The target was a SnoaL-like domain-containing protein from Flavobacterium.

Target sequence: MDDEDLRTKRVVETFLEQLGNKDPEKIASCFAENIDWYIFESPKFPWTGRRTKRSDVAVVFKTLFSYFVENKDKFLLDSFIIDGNEAAIFAQLGRRFKNSDKDFLMYIAIHFKVENGKISKFYLYEQTPILEKAYE

Starting nanobody, numbered sequentially along the chain: QVQLQESGGGLVQPGGSLRLSCAASGSSISSYDVGWYRQAPGKQREPVAISLYLGYKEYAEPVKGRFTISRDNAQNKVYLQMNSLKPEDTAVYYCWLFHIIRKTESWGQGTQVTVSS

Backbone model:
């Protein structure tokens, strides 16, 4: 693993650490000021879709956390791939909506790019039909 | 390499309570699944309570409603509140951490809990 791979790995690992602390402002601090951001869009969920600024990231996570029961989140890492300034995570993500008595579990992938020690690209690929069905 | 030290074990009467603490050092626990396992004499080590990295909690059936796991990522500590203790809870209790990226386990040395009249 070369030096660029290690720098990319550290930035993504810092993001995962802050995600584990569930602090929207500290999560946002992992990102560049201008970002190429996409979460697979659903008209049912206001935290999804495109964003362009670090300041949007904290709002995204605050909104997202407001929909889900705090102590029911699962993250099951399958693979963590690093190539230069890019990284990909493949995992399963489970949550429970506050209006539901059932957990759901979906496959996700996240594509990262890292520039100047910050995440400049974040694309979350997720199973939107599972998410939408769980909210019904 | 994360190092784990348990405390809070001891002798307690049936119906009593104990709070176990696990102090982690060498690494932040924020990227770990954390938990407690126990081993009674002549038995296999078994999970008691687990708190996954993002907060999902799971309890072994015999302890549901009596035991509560909690974690303090800022202080690097894991806790197990044990209420309504029974003689069957007598065991050595081990702190357990599982790194979500490296997929490696870390174990404490264990603390004895004895529930006896």
């Amino acid at each position: 693993m070369d030096d660029e791979d290690l720098r990319t790995k550290r930035v993504v690992e810092t993001f995962l650490e802050q995600l584990g602390n569930k602090d929207p402002e500290k999560i946002a601090s992992c990102f560049a000021e201008n970002i190429d951001w996409y979460i697979f869009e659903s008209p049912k969920f206001p935290w999804t879709g495109r964003r362009t600024k670090r300041s949007d990231v904290a709002v995204v996570f605050k909104t997202l956390f407001s929909y889900f029961v705090e102590n029911k989140d699962k993250f099951l890492l399958d693979s963590f791939i690093i190539d230069g300034n890019e990284a990909a995570i493949f995992a399963q993500l489970g949550r429970r909506f506050k209006n539901s008595d059932k957990d759901f579990l979906m496959y996700i992938a996240i594509h990262f790019k890292v520039e100047n020690g910050k995440i400049s690209k974040f694309y979350l690929y997720e199973q939107t039909p599972i998410l939408e069905k769980a909210y019904e | 390499q994360v190092q784990l030290q348990e405390s809070g074990g001891g002798l307690v009467q049936p119906g009593g309570s104990l709070r176990l603490s696990c102090a982690a050092s060498g690494s932040s626990i924020s990227s770990y699944d954390v938990g407690w396992y126990r081993q009674a004499p002549g038995k296999q080590r078994e999970p008691v309570a687990i708190s996954l990295y993002l907060g999902y909690k799971e309890y072994a059936e015999p302890v549901k409603g009596r035991f509560t796991i909690s974690r303090d990522n800022a202080q690097n500590k894991v806790y197990l509140q044990m209420n309504s203790l029974k003689p069957e809870d007598t065991a050595v209790y081990y702190c357990w951490l599982f790194h979500i990226i490296r997929k490696t386990e870390s174990w404490g040395q264990g603390t004895q809990v004895t529930v006896s009249s």

All structures and changes in binding described here were computed from modelled interfaces rather than measured.

The first candidate combined Ser28Leu in CDR1 with Gly55Leu and Tyr56Val in CDR2, and was predicted to be very harmful relative to the starting design, the initial reference. Ser28 had hydrogen-bonded to target Glu17, and Gly55 had lain beside the target's Asn71–Asp73 loop. Tyr56 had packed against target Lys72 and Lys74 while forming a backbone-to-backbone hydrogen bond with target Asp73. The candidate could not be placed reliably on the target, and no single mutation could be blamed.

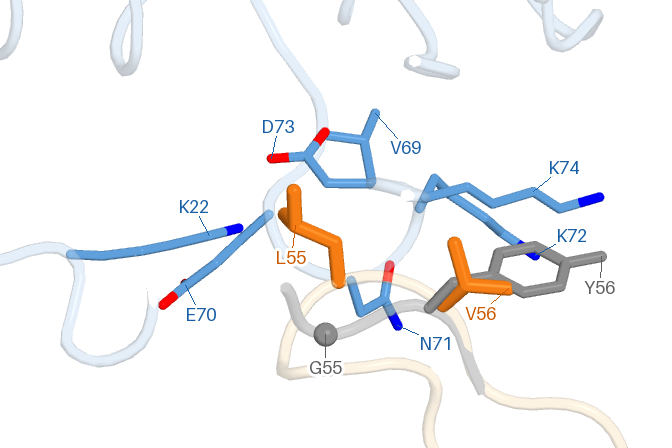
Tyr56Val and Gly55Leu laid onto the reference pose near target Asn71–Lys74, with old side chains gray, new ones orange and target residues blue. Only one of the repeated predictions is pictured each time, with dashes for its possible hydrogen bonds; the description keeps to bonds found in a majority of the models.

Changing Leu52Phe, Tyr53Thr, Leu54Met and Tyr56Val together in CDR2 was also predicted to be very harmful. In the reference, Leu52 rested on target Lys74. Tyr53 covered target Leu16, Gly20 and Phe75 and hydrogen-bonded to the Leu16 backbone, while Leu54 contacted target Leu19, Asp73 and Phe75. No dependable binding mode emerged, perhaps because so much of this largely nonpolar contact was reshaped at once.

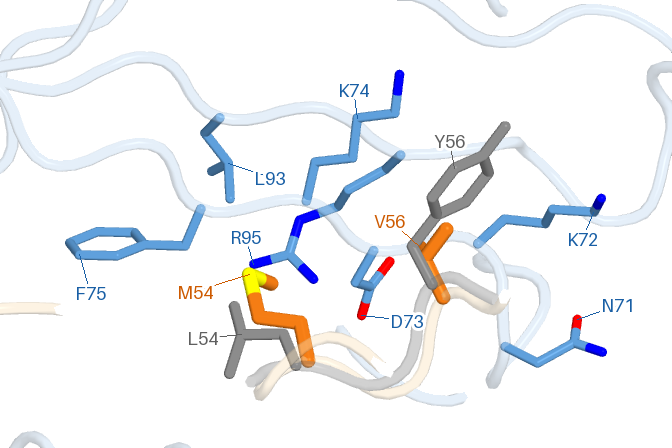
Leu54Met and Tyr56Val laid onto the reference pose near target Lys72–Phe75 and Leu93.

Ile100Val, alone in CDR3, was predicted to be harmful. Isoleucine had packed against target Phe75, which valine, one carbon shorter, only grazed. Binder Ile101 also lost contact with target Glu13. These losses apparently outweighed a new salt bridge from binder Arg102 to target Glu13 and new packing of binder Lys103 on target Leu77.

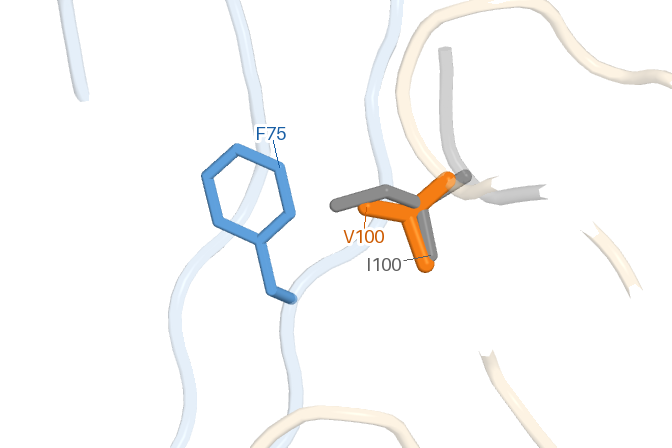
Ile100Val beside target Phe75.

For Ser28Asn, Leu54Val and Tyr56Ile together, the prediction was one of severe harm, and the nanobody's position was too uncertain for contacts to be read. Valine and isoleucine branch close to the backbone, which might have disturbed the main-chain hydrogen bonds from Leu54 to target Lys22 and from Tyr56 to target Asp73.

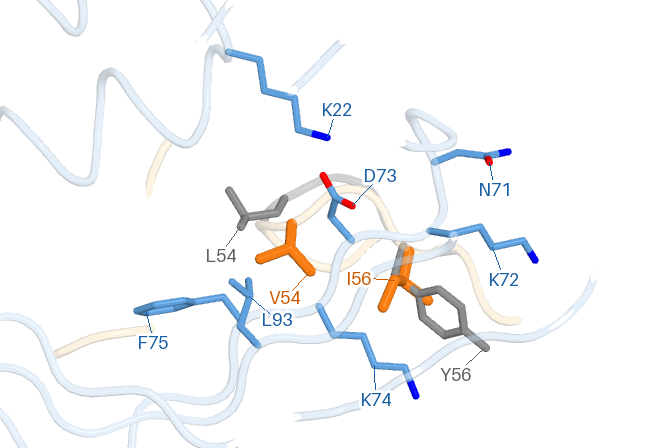
Leu54Val and Tyr56Ile laid onto the reference pose near target Lys22 and Lys72–Phe75.

The combination of Ser28Gly and Ser30Gly in CDR1, Lys57Leu in CDR2 and Ile100Val was predicted to be helpful, and became the reference. The glycines gave up the serines' hydrogen bonds to target Glu17 and Asn21, and residue 57 still only brushed target Asn71. Binder Lys103 gained packing on target Leu77, while Leu52 loosened from target Lys74. These contacts did not explain the gain. Since Ile100Val had been unfavorable alone, the benefit probably involved the other mutations, perhaps through a more flexible CDR1 or the removal of a positive charge near the target's lysine-rich loop.

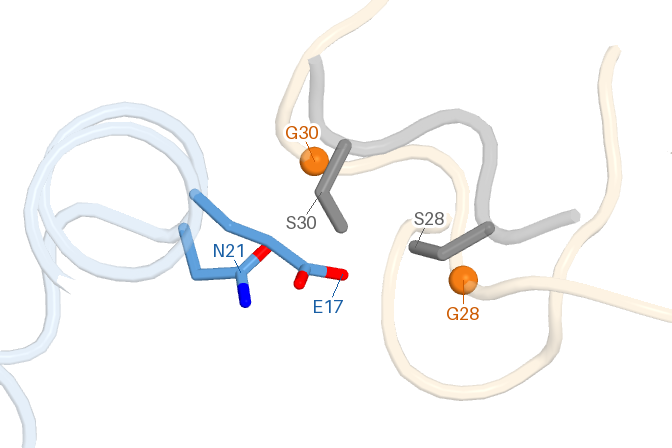
Ser30Gly and Ser28Gly beside target Glu17 and Asn21.

Gly28Tyr, Tyr53Thr and Val100Trp were jointly predicted to be very harmful, and yielded no trustworthy complex. Two small residues that had made only glancing contact, with target Glu17 and Leu77 respectively, became bulky aromatics. Meanwhile position 53 lost the ring that had covered target Leu16, Gly20 and Phe75. Either crowding or lost packing could have been responsible.

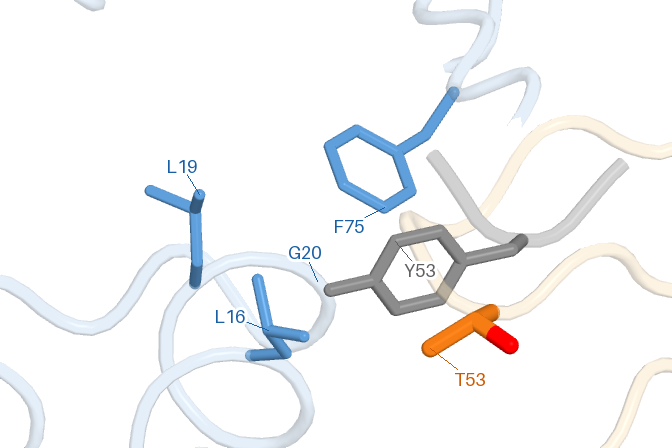
Tyr53Thr beside target Leu16, Leu19, Gly20 and Phe75.

A candidate carrying Gly30Gln, Leu54Trp and Tyr56Phe was likewise predicted to be very harmful. Gln30 made little contact, and Phe56 preserved the tyrosine's interactions. Trp54 reached additional target residues, Gly20 and Leu93, but lost the backbone hydrogen bond to target Lys22. Binder Tyr53 no longer packed on target Leu16 and Gly20, and the nanobody's framework Asn73 lost its hydrogen bond to target Asn21. The large indole may have won its contacts by displacing its neighbors.

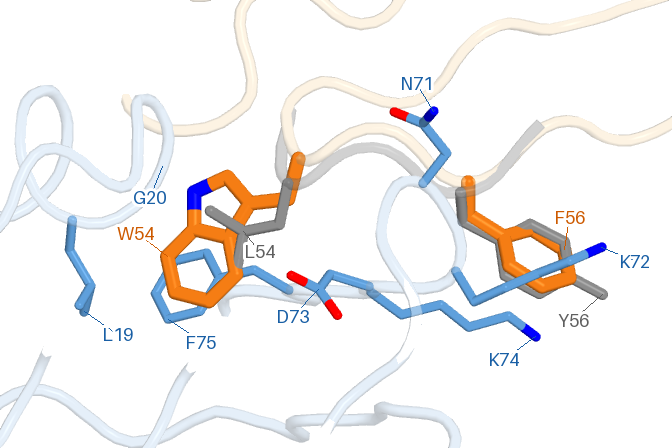
Leu54Trp and Tyr56Phe near target Leu19, Gly20 and Lys72–Phe75.

Tyr56Ile by itself was predicted to do great harm. Isoleucine still packed against target Lys72, Asp73 and Lys74, but the backbone hydrogen bond to Asp73 disappeared, as did the contact of binder Leu54 with target Leu19. A new hydrogen bond from binder Ser31 to the backbone of target Glu17 did not compensate. A β-branched side chain thus seemed to unsettle the way CDR2 sat against the target.

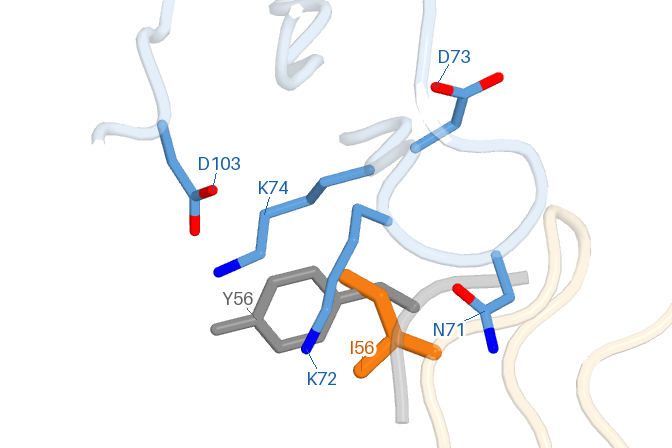
Tyr56Ile beside target Asn71–Lys74 and Asp103.

The CDR2 mutation Leu52Gln was predicted to be helpful and was carried forward into the reference. Both residues made only marginal contact with target Lys74, and binder Lys103 lost its packing on target Leu77, so the contacts offered no explanation. A polar amide might simply have suited this spot beside a charged residue better than a loosely packed leucine.

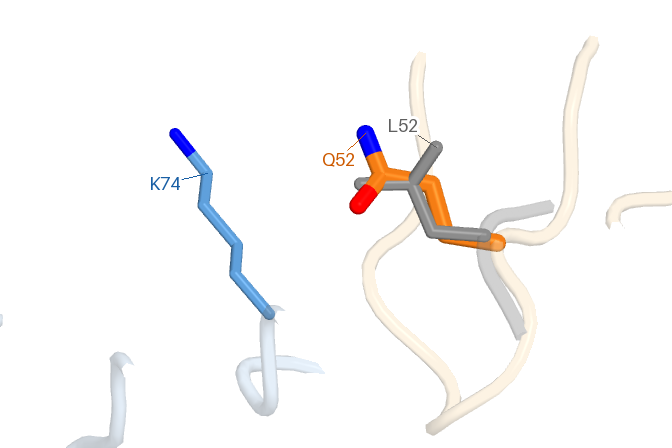
Leu52Gln beside target Lys74.

Tyr56Met came out as harmful in the prediction. Methionine kept both the packing on target Lys72 and Lys74 and the backbone hydrogen bond to target Asp73, and binder Lys103 gained a hydrogen bond to the backbone of target Leu77. No lost contact accounted for the result, although a flexible chain may lie against lysine stems less well than a flat ring.

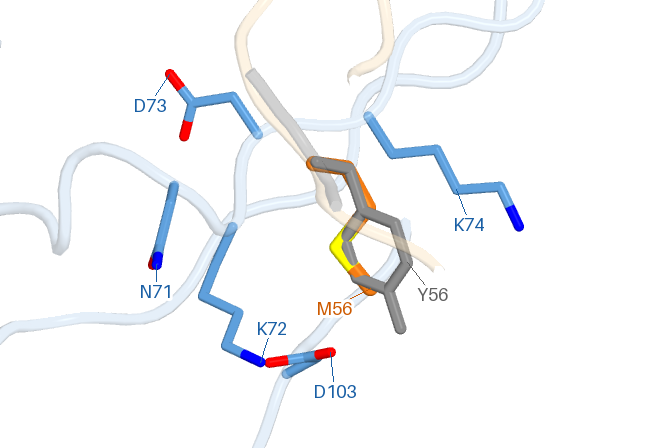
Tyr56Met beside target Asn71–Lys74 and Asp103.

Ser31Val in CDR1, Leu54Phe and Tyr56Leu in CDR2, and Ile101Leu in CDR3 were together predicted to be very harmful. Yet contacts broadened: Val31 packed on target Leu16 and Glu17, Phe54 added target Lys74 and Leu93, and Leu101 added target Glu13 and Leu77. Leu56 retained the tyrosine's partners, and the only loss was a hydrogen bond from binder Asn73 to the backbone of target Gly20. More contact evidently did not ensure a better fit.

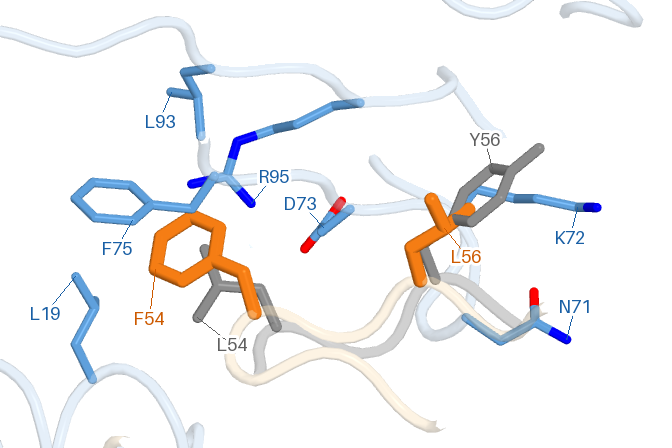
Leu54Phe and Tyr56Leu near target Leu19, Lys72, Asp73, Phe75 and Leu93.

Tyr56Trp was predicted to be harmful as well. Tryptophan kept the same packing on target Lys72 and Lys74 and the same backbone hydrogen bond, leaving no visible cause. Aromatic character alone therefore seemed insufficient, and tyrosine's particular size or hydroxyl group may have mattered.

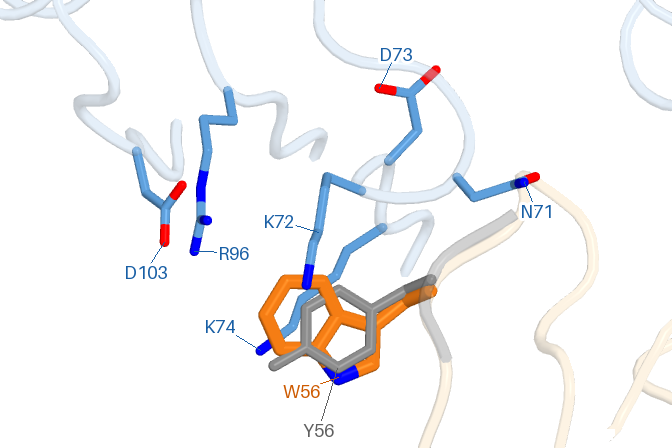
Tyr56Trp beside target Asn71–Lys74, Arg96 and Asp103.

Severe harm was predicted for Ser31His, Tyr53Lys, Gly55Gln and Leu57Val in combination, and no reliable placement was found. Ser31 and Gly55 had only skirted the target, while Leu57 had by then settled against target Asn71. Replacing Tyr53 with a charged side chain over target Leu16 and Phe75 was a plausible cause, though it was not tested separately.

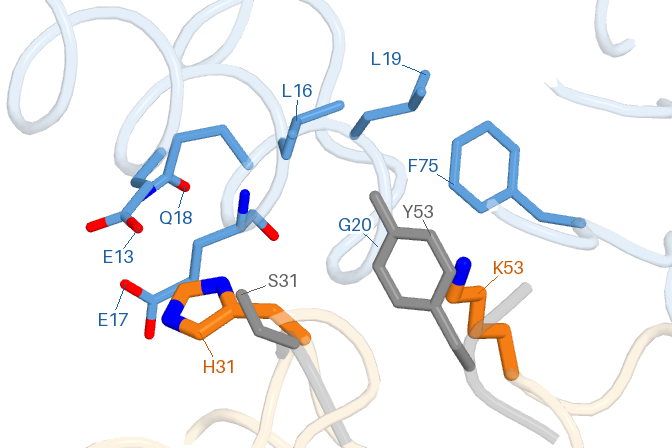
Tyr53Lys and Ser31His laid onto the reference pose near target Leu16–Gly20 and Phe75.

Asp33Ser, in CDR1, was predicted to be harmless but brought no clear benefit, so the reference stood. Neither residue made lasting contact with the target. Binder Ser31 gained a hydrogen bond to the backbone of target Glu17 and Val100 packed on target Phase75's ring, to little overall effect.

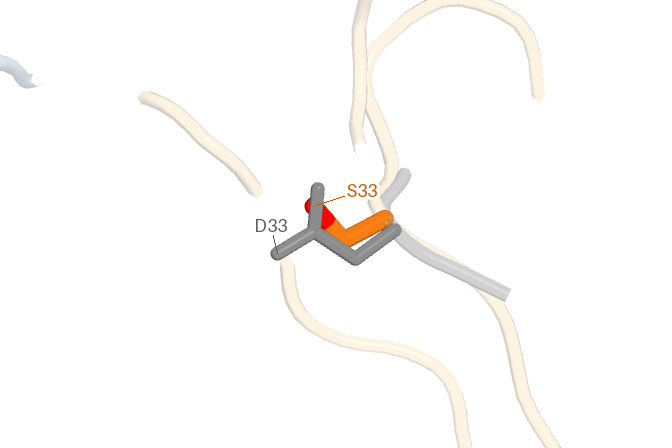
Asp33Ser, with no target residue close enough to be drawn.

Ser31Ala and Asp33Ser, combined with Lys103Arg in CDR3, were predicted to be helpful and were retained. Ala31 packed on target Glu17, which serine had merely brushed. Arg103 both packed on target Leu77 and hydrogen-bonded to its backbone, as suits a long side chain tipped with hydrogen-bond donors. Binder Val100 gained contact with target Phe75, and Ile101 with target Glu13 and Ile89. Because Asp33Ser alone had been neutral, the benefit probably involved Ala31, Arg103 or both.

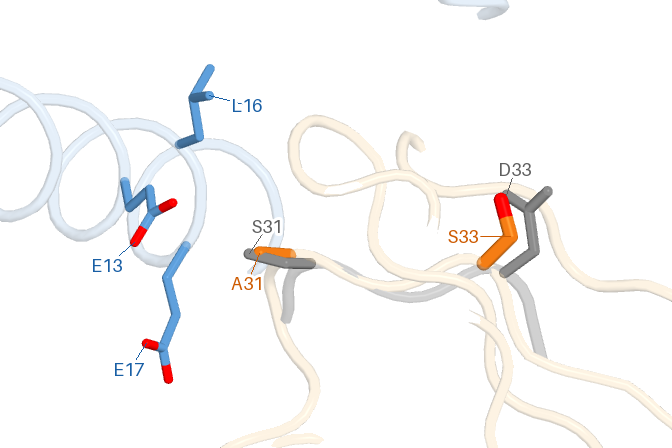
Ser31Ala and Asp33Ser, shown with target Glu13, Leu16 and Glu17.

This candidate was the best overall, with a confidently modelled interface and predicted binding far better than at the start. It carried Ser28Gly, Ser30Gly, Ser31Ala, Asp33Ser, Leu52Gln, Lys57Leu, Ile100Val and Lys103Arg.

Final sequence: QVQLQESGGGLVQPGGSLRLSCAASGSGIGAYSVGWYRQAPGKQREPVAISQYLGYLEYAEPVKGRFTISRDNAQNKVYLQMNSLKPEDTAVYYCWLFHVIRRTESWGQGTQVTVSS

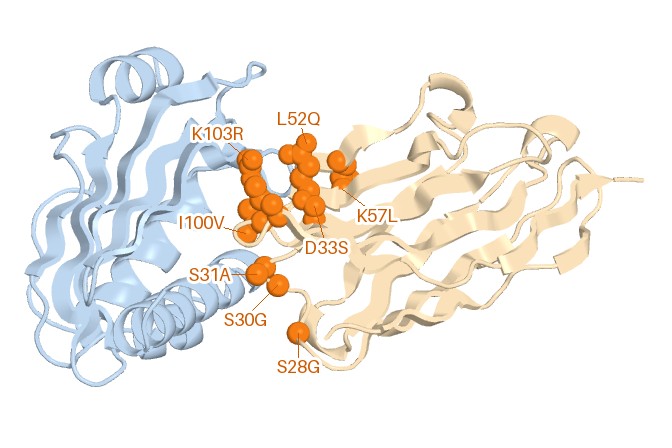
The whole final complex, with the target pale blue, the binder pale orange and side chains that differ from the start as orange spheres.

Overall, the predictions favored an intact CDR2 core: Tyr53 over target Leu16, Gly20 and Phe75, Leu54 against target Leu19 and Phe75, and Tyr56 along target Lys72 and Lys74, its backbone bonded to target Asp73. Framework Asn73 supported this core with hydrogen bonds to target Gly20 and Asn21. In CDR3, the favored design presented aliphatic side chains at 100 and 101 to the target's nonpolar Phe75, Leu16, Leu77, Phe80 and Ile89, flanked by Arg102 paired with target Glu13 and Arg103 on target Leu77. At the periphery it had small residues at 28, 30 and 31 and a polar glutamine at 52. The predictions argued against replacing Tyr56, especially with a β-branched residue. Every candidate that altered Tyr53, Leu54 or Gly55 also fared much worse, although those positions were changed only alongside others.